# Fitting a nanobody to a Paenibacillus metallopeptidase

The nanobody in this study covers a patch of strands and adjoining loops, rich in aromatic and polar side chains, on a peptidase M10 metallopeptidase domain-containing protein from Paenibacillus. All structures and binding effects here are inferred by computation, not observed in experiments.

Target sequence: MRKKIIASVMAALCIGSSIAYADTGTAHIKIGSISGGASNISYWYDTSVSSYGQNGAVDNARSQWDSISSGIGWSAGTQSSAKMKVFAGYQALPGGTYGQTSYYNYNWYGGVDQVYSDDVTNGSSYDQAQVILDAGWTSSWSQSERWMNAGHEVGHVLGMNHFENSPEHAGSHWMKSGRYTLTTPTEIDIAHMRTKWGY

Starting nanobody (VHH): EVQLVESGGGVVQPGGSLRLSCAASGFTVKDDRMSWVRQAPGKGPEWVSYIRDDGDTIRYADSVKGRFTISRDNSKNTLYLQMNSLRPEDTALYYCAKPIEKPGGINEFLSSQGTLVTVSS

A model of the two together, with the target as the first chain:
């Protein structure tokens, strides 16, 4: 069962939690990036996103991350051309998994080959990211919780890792796994994103 | 509805040329990754050429490099395959294809019905 990569890979030892906002290691920020940079990422939502009422959450996620860095920006794309593709589904992910971001490169005949999260953490680039949002297990969640969930997954598209990775950032953050009532990223989320993409 | 309609096939002598066209509707060719595929009698499909939505990344199978040219006309929403120096082994049903990406990175393609190219010696 070594090949199951859903959102993160355990990599860290607990050495200490001395870093207050952002770090220079790979625990919280992946080295690899979306190809072409993040200043104008094309996006496309499958019709399932609006069918399950998730479009506002993804719109908020894009807007919030955009607002903190001039190195982050978005434009509407098509199903074929978009670098961020978003899907939603009733119980589309295993129980306990509320969102998933996966990374891909285009192959020579026009299909996609997966780039695993570990490889992105360690420096691999990707042409496309796909976000799947659960609409079944989260059906009772508040708007704030759904916005956080979408914000978390879009943060992975932008190259963030989980903040529970050692050294853990205590408290609630968009980039921490779980269910939280956060409509905007925290100062720690913002600091890490700015470390990768600038102001 | 997304549709791909190809044309331009026919019978040609070895050394001759043909240009295949693939007219698209329901999507924009310039925004898509597009391919030409051929299937010779009694054989499986073979990817022939590919053009990426960036317009600059183009690939060819080794068997056709230097003889075939993929291109597109965005004003006509049409993909082309110019086939020069044709050989008997180029005889096949030719069709165009575009990806239909499914969640989880599943590779599916929408293809046209195909146009027959016969190179008879």
């Amino acid at each position: 069962m070594r090949k199951k990569i859903i959102a993160s890979v355990m990599a860290a030892l607990c050495i200490g939690s001395s870093i207050a906002y952002a770090d220079t290691g790979t625990a919280h920020i992946k080295i690899g990036s979306i190809s072409g940079g993040a200043s104008n990422i094309s996006y496309w939502y499958d019709t399932s996103v609006s069918s399950y009422g998730q479009n506002g959450a993804v719109d908020n996620a894009r807007s919030q991350w955009d607002s903190i860095s001039s190195g982050i920006g978005w434009s509407a794309g098509t199903q074929s051309s978009a670098k961020m593709k978003v899907f939603a589904g009733y119980q589309a992910l295993p129980g306990g998994t509320y969102g998933q971001t996966s990374y891909y490169n285009y192959n020579w005949y026009g299909g996609v080959d997966q780039v695993y999260s570990d490889d992105v953490t360690n420096g691999s680039s990707y042409d496309q990211a796909q976000v799947i949002l659960d609409a079944g297990w989260t059906s009772s969640w508040s708007q704030s919780e759904r916005w956080m969930n979408a914000g978390h997954e879009v943060g992975h598209v932008l190259g963030m890792n989980h903040f529970e990775n050692s050294p853990e950032h205590a408290g609630s953050h968009w980039m921490k796994s779980g269910r939280y009532t956060l409509t905007t990223p925290t100062e720690i989320d913002i600091a890490h994103m700015r470390t990768k993409w600038g102001y | 509805e997304v549709q791909l309609v190809e044309s331009g096939g026919g019978v040609v002598q070895p050394g001759g040329s043909l240009r295949l066209s693939c007219a698209a509707s329901g999507f924009t060719v310039k925004d898509d990754r597009m391919s030409w595929v051929r299937q010779a009698p009694g054989k499986g499909p073979e990817w022939v050429s590919y053009i990426r939505d960036d317009g600059d990344t183009i690939r060819y199978a080794d068997s056709v490099k230097g003889r075939f040219t993929i291109s597109r006309d965005n004003s006509k929403n049409t993909l082309y395959l110019q086939m020069n120096s044709l050989r008997p082994e180029d005889t096949a049903l030719y069709y165009c294809a575009k990806p239909i990406e499914k969640p989880g990175g599943i590779n599916e393609f929408l293809s046209s019905q195909g146009t027959l190219v016969t190179v008879s010696s």

Numbering runs sequentially along each chain and follows no antibody scheme. At the start, binder W47, Y50, R59 and F109 gather around target W108, Y109 and G110, while binder residues 101 to 105 reach across target K85, F87, Y104 and Q130. Each candidate is made from, and compared with, the reference: the best design so far.

## 1. E101D/F109W

Would you expect E101D/F109W to destabilise the complex?

Result: No, the complex is likely stabilised. The shorter D101 keeps the salt bridge to target K85 and adds a hydrogen bond to target Q128 and a backbone bond to Q79. Binder W109 covers target Y109 and G110, as phenylalanine does, and extends to G111. Binder K98 and K102 also gain hydrogen bonds, though R52 nears the like-charged target K83. This comparison cannot divide the credit, and both mutations enter the reference.

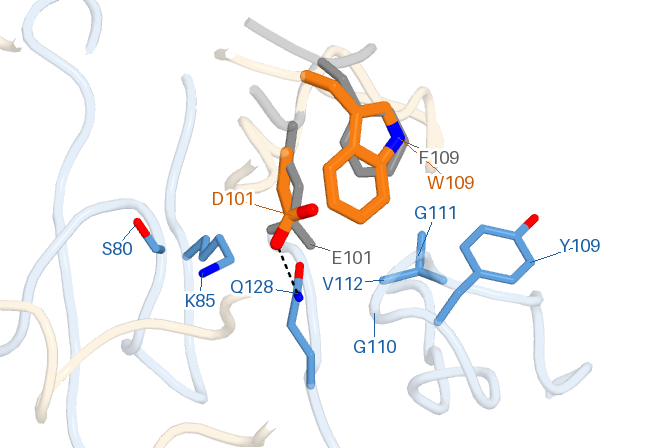
E101D/F109W, with old side chains in gray, new ones in orange and target residues, including K85, Y109 and Q128, in blue. These views use one predicted model apiece and draw its polar contacts as dashes; some don't hold up in repeat predictions, and the text doesn't count them.

## 2. D101E

Is binding preserved, improved or reduced following D101E?

Result: Predicted binding is greatly reduced. The model finds no reliable placement for the binder. With W109 present, the shorter aspartate probably fits between target K85 and Q128 better than glutamate, despite their identical charge.

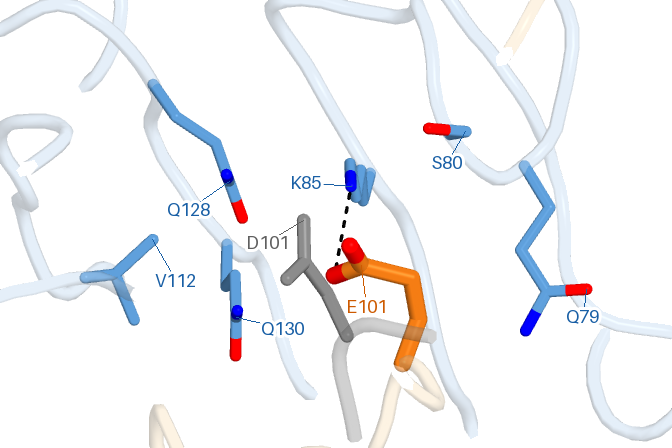
D101E beside target Q79, K85 and Q128.

## 3. R33F/G104M

Is the R33F/G104M variant a stronger binder?

Result: No, it is predicted to be far weaker, and its docking is uncertain. Phenylalanine cannot reproduce the hydrogen bonds from binder R33 to the backbone of target S80 and G110. Methionine adds bulk where the binder's backbone bonds to target Q130. Either change could be responsible.

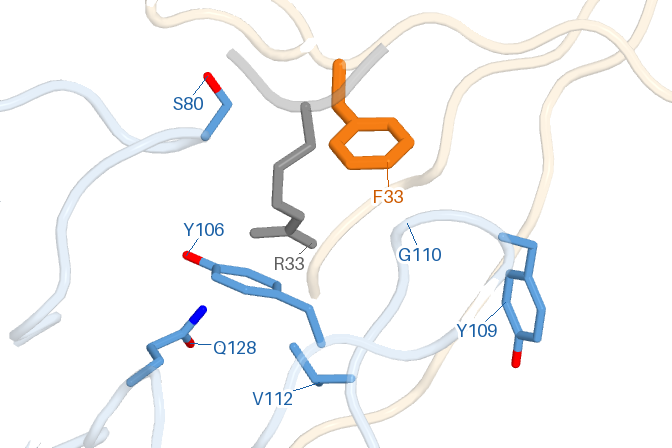
R33F near target S80, Y106 and G110.

## 4. N107F

Could you say whether N107F is a favourable change for binding?

Result: It is predicted to be unfavourable. Binder N107 rests on target G111 and hydrogen-bonds to the backbone of V112. Phenylalanine trades that bond for contact with target Y109, while binder S35 loses its bond to Y109 and binder Y50 and R59 leave target W108. The ring appears to unsettle its neighbours.

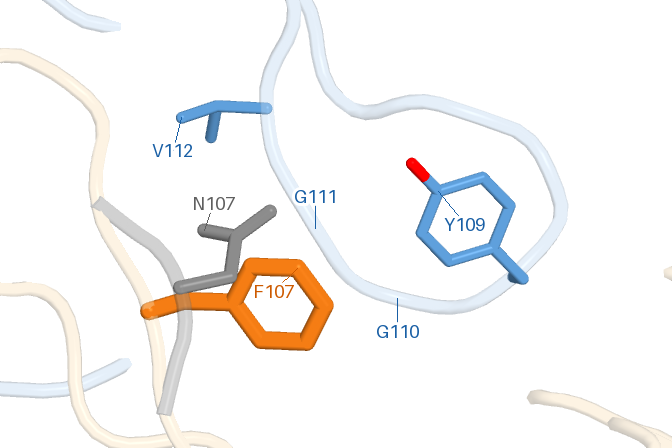
N107F against target Y109, G111 and V112.

## 5. P99H/G105W

Would you expect P99H/G105W to destabilise the complex?

Result: Yes, it is likely destabilised severely, and no dependable arrangement emerges. In the reference, binder P99 only grazes target S80 and G110, and G105 makes a backbone bond to target Y104. Proline and glycine often set a loop's shape, so replacing either may distort it.

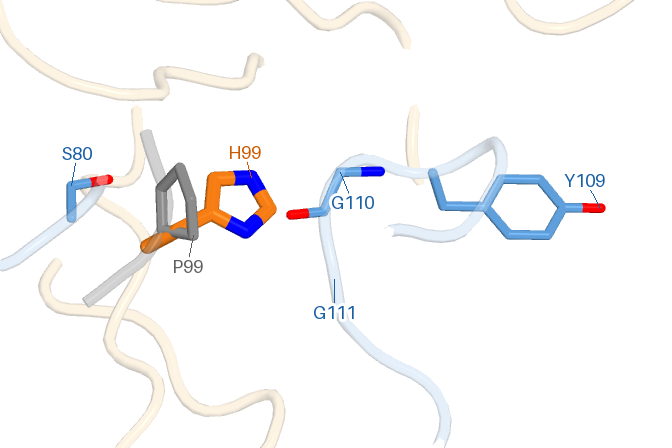
P99H near target S80, Y109 and G110.

## 6. W109Y

Does W109Y preserve, improve or reduce binding?

Result: Modelled binding is reduced. Tyrosine hydrogen-bonds to the backbone of target G111 but gives up tryptophan's packing across target Y109, G110 and G111. Binder S35, Y50 and K98 lose contacts too. Glycines leave the target's backbone exposed, which plausibly suits a broad, flat ring.

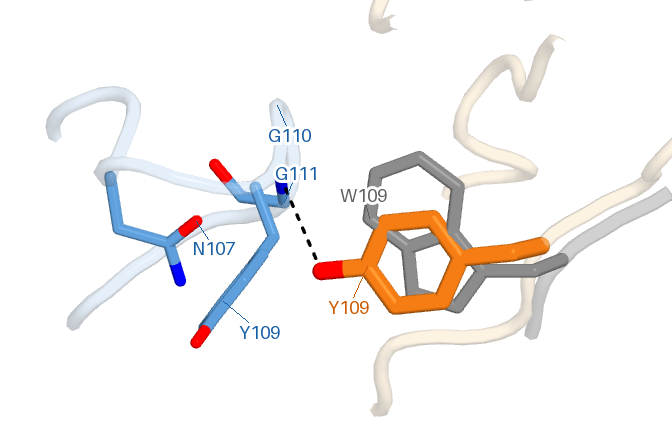
W109Y over target Y109, G110 and G111.

## 7. D101E/G105S

Does the D101E/G105S variant bind more strongly?

Result: No, it is computed to bind far more weakly. The binder cannot be placed with confidence, so the fate of its bonds to target K85, Q128 and Y104 is unknown. D101E alone is already very costly, which leaves the effect of serine unresolved.

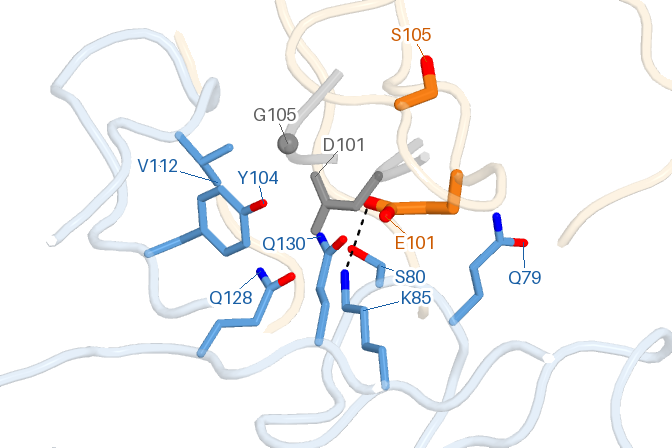
D101E/G105S with target K85, Y104, Q128 and Q130.

## 8. R59I

Is R59I a favourable change?

Result: No, the prediction is unfavourable. Isoleucine still touches target W108, and binder D53 gains contact with target S81, but binder Y50 comes off W108. Arginine's long chain and flat, charged tip may suit that ring better than a short, branched group.

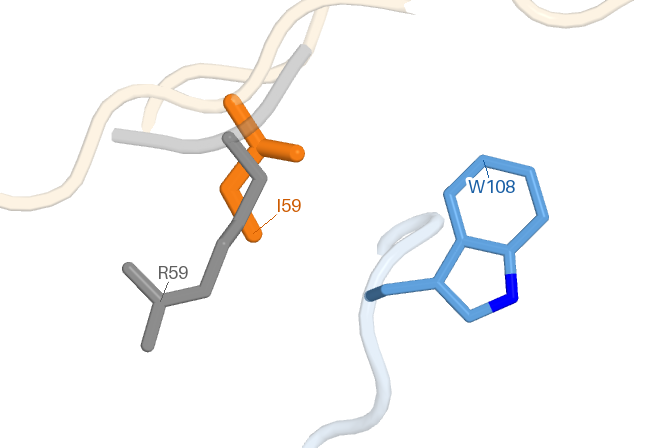
R59I beside target W108.

## 9. Y50T/G105M

Should Y50T/G105M destabilise the complex?

Result: Yes, stability likely falls. Binder Y50 lies against target W108, Y109 and G110, whereas threonine offers only a hydrogen bond to the Y109 backbone. Binder M105 loses the bond to target Y104. The nanobody shifts, gaining contacts with target Q79, F87 and I132 but losing its salt bridge to D127. The two mutations cannot be judged separately.

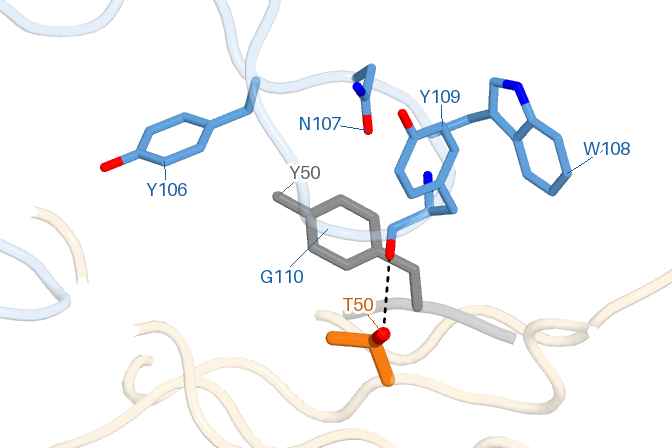
Y50T facing target W108, Y109 and G110.

## 10. T28K/D101E

Is binding preserved, improved or reduced after T28K/D101E?

Result: It is predicted to be sharply reduced. Binder position 28 makes no lasting contact with either side chain. E101 keeps the salt bridge to target K85 but loses its packing there and the bonds to Q79 and Q128, while binder K102 releases target Q130. This suggests again that charge alone is insufficient at 101.

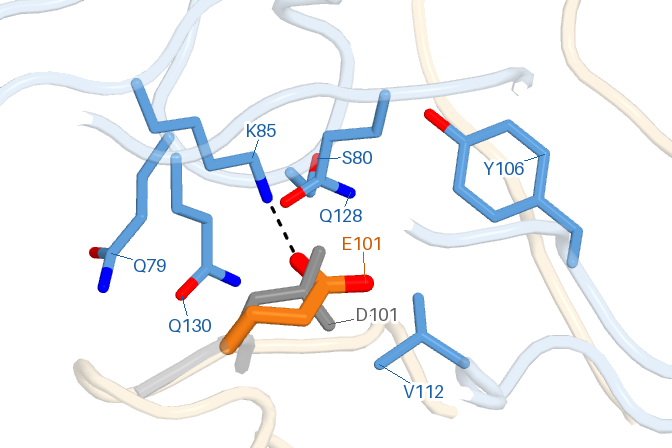
D101E among target Q79, K85, Q128 and Q130.

## 11. D101T/W109T

Is the D101T/W109T variant a stronger binder?

Result: No, it is expected to be much weaker, with no trustworthy bound structure. Threonine lacks both the charge that pairs binder D101 with target K85 and the ring that binder W109 spreads over target Y109 to G111. Either loss may matter.

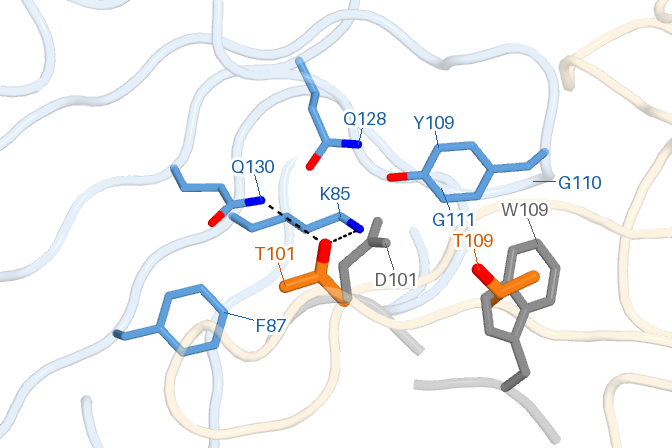
D101T/W109T with target K85, Y109, G111 and Q128.

## 12. D53Q/K102Q

Would you call D53Q/K102Q favourable for binding?

Result: No, it is modelled as unfavourable. Binder D53 only brushes target S81, and glutamine adds similarly faint contact with S80 and Y106. At binder position 102, the backbone bond to target Q130 fades to a light touch. That loss may explain the decline, although neither mutation is tested alone.

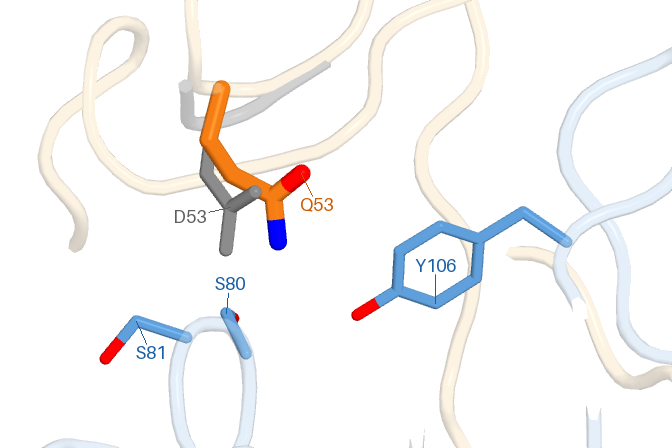
D53Q near target S80, S81 and Y106.

## 13. R59H/G104T

Would you expect R59H/G104T to make the complex less stable?

Result: Yes, likely far less stable, and the binding geometry is unresolved. Histidine shortens the side chain resting on target W108, and branched threonine may strain the binder backbone that bonds to target Q130. Both explanations are conjecture.

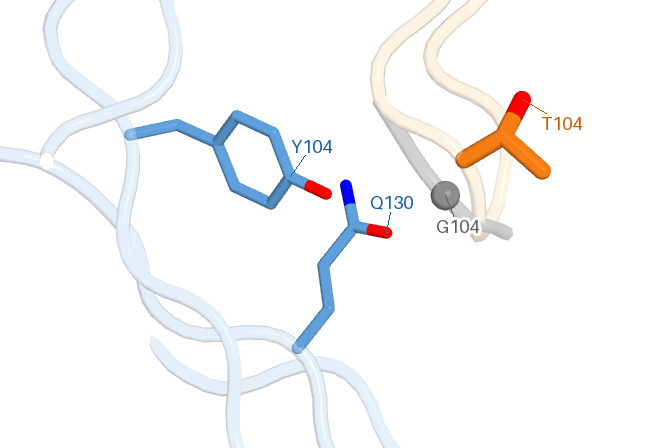
G104T beside target Y104 and Q130.

## 14. G104H

Is binding preserved, improved or reduced following G104H?

Result: Predicted binding is improved. Histidine keeps the backbone bond to target Q130 and adds packing against target I132, which binder P103 now reaches too. Its ring seems to cover a hydrophobic surface that glycine leaves unused. G104H joins the reference.

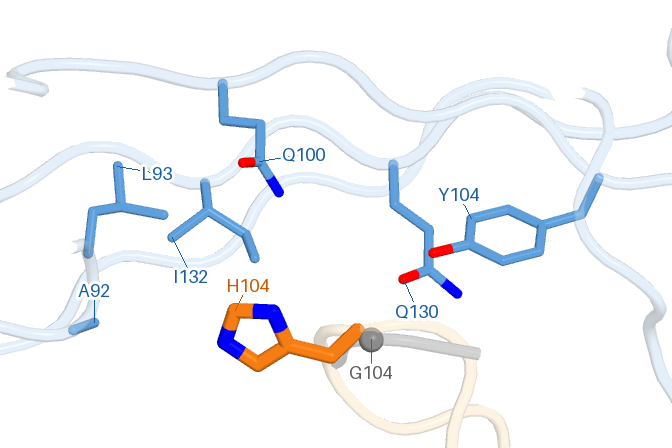
G104H among target L93, Y104, Q130 and I132.

## 15. R52S/I106R

Is the R52S/I106R variant a stronger binder?

Result: Yes, it is predicted to be stronger. Serine gives up binder R52's packing on target Y106 and its salt bridge to target D127, while binder position 106 has no persistent contact before or after. The contacts do not explain the gain. Both mutations are carried forward.

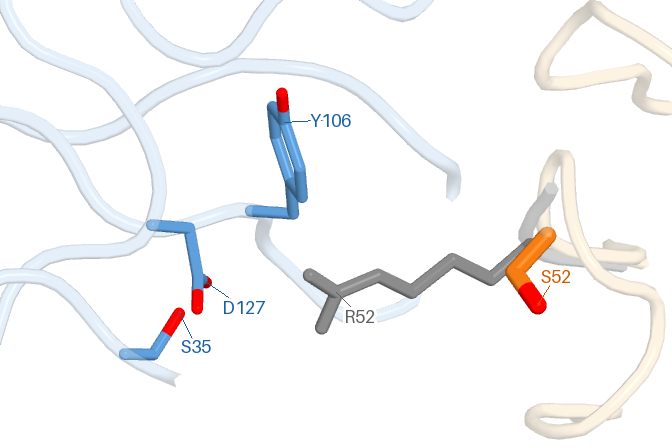
R52S near target Y106 and D127.

## 16. P103Y

Could you say whether P103Y favours binding?

Result: It is computed to be strongly unfavourable. Tyrosine meets target F87 and I132 as proline does, but binder H104 loses I132 and binder D53 loses target S81. Proline's compact, rigid ring may hold the loop so that its neighbour can pack.

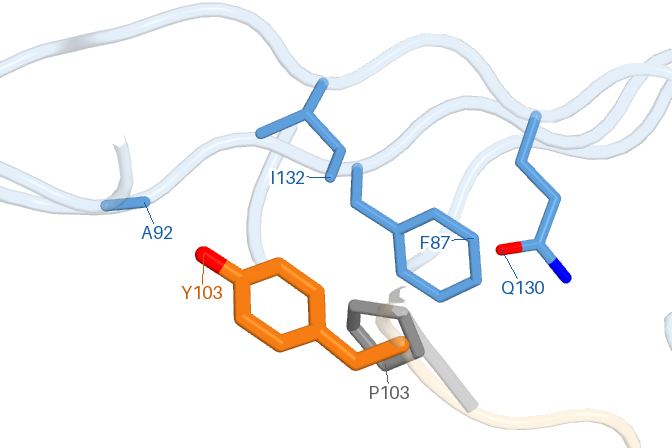
P103Y against target F87 and I132.

## 17. R59M

Would you expect R59M to destabilise the complex?

Result: Yes, it is likely destabilised considerably. Arginine lies against target W108, whereas methionine only skims it. As with isoleucine, the missing positive charge may cost an attraction to the aromatic ring.

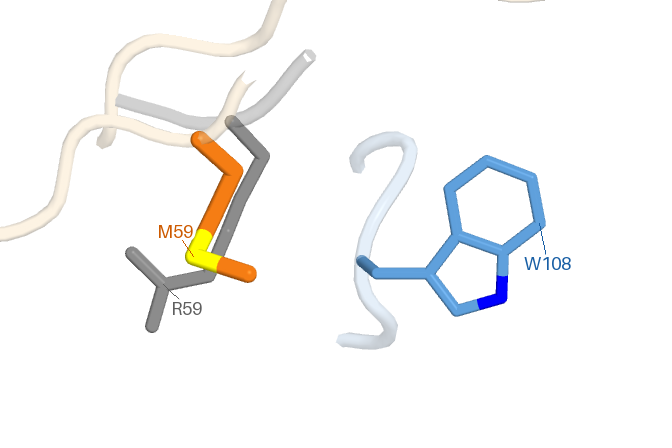
R59M beside target W108.

## The resulting design

The best design is candidate 15, which carries R52S/E101D/G104H/I106R/F109W. It is predicted to bind far better than the starting nanobody, with moderate confidence in the modelled interface.

Final sequence: EVQLVESGGGVVQPGGSLRLSCAASGFTVKDDRMSWVRQAPGKGPEWVSYISDDGDTIRYADSVKGRFTISRDNSKNTLYLQMNSLRPEDTALYYCAKPIDKPHGRNEWLSSQGTLVTVSS

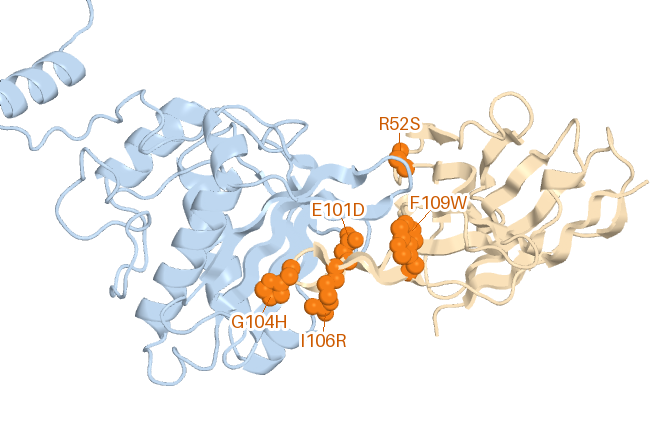
The whole final complex, with the target in pale blue, the binder in pale orange and side chains that differ from the start as orange spheres.

## What this target wants

Around target W108 to G111, the predictions favour aromatic cover from binder W47, Y50 and W109, with arginine at 59. Binder R33, S35 and N107 supply hydrogen bonds to the target's backbone, and D32 bonds to target S80.

Across the strands, they favour a short acid at binder 101 for target K85 and Q128, proline at 103 for F87 and I132, and histidine at 104 for I132. The backbone of binder 102, 104 and 105 should stay within bonding reach of target Q130 and Y104. R52S/I106R is favoured as a pair, for unclear reasons.

The predictions argue against glutamate at binder 101 alongside W109, tyrosine at 103 or 109, phenylalanine at 107, and isoleucine or methionine at 59. Keeping G105 is prudent, although its replacements are tested only with other mutations.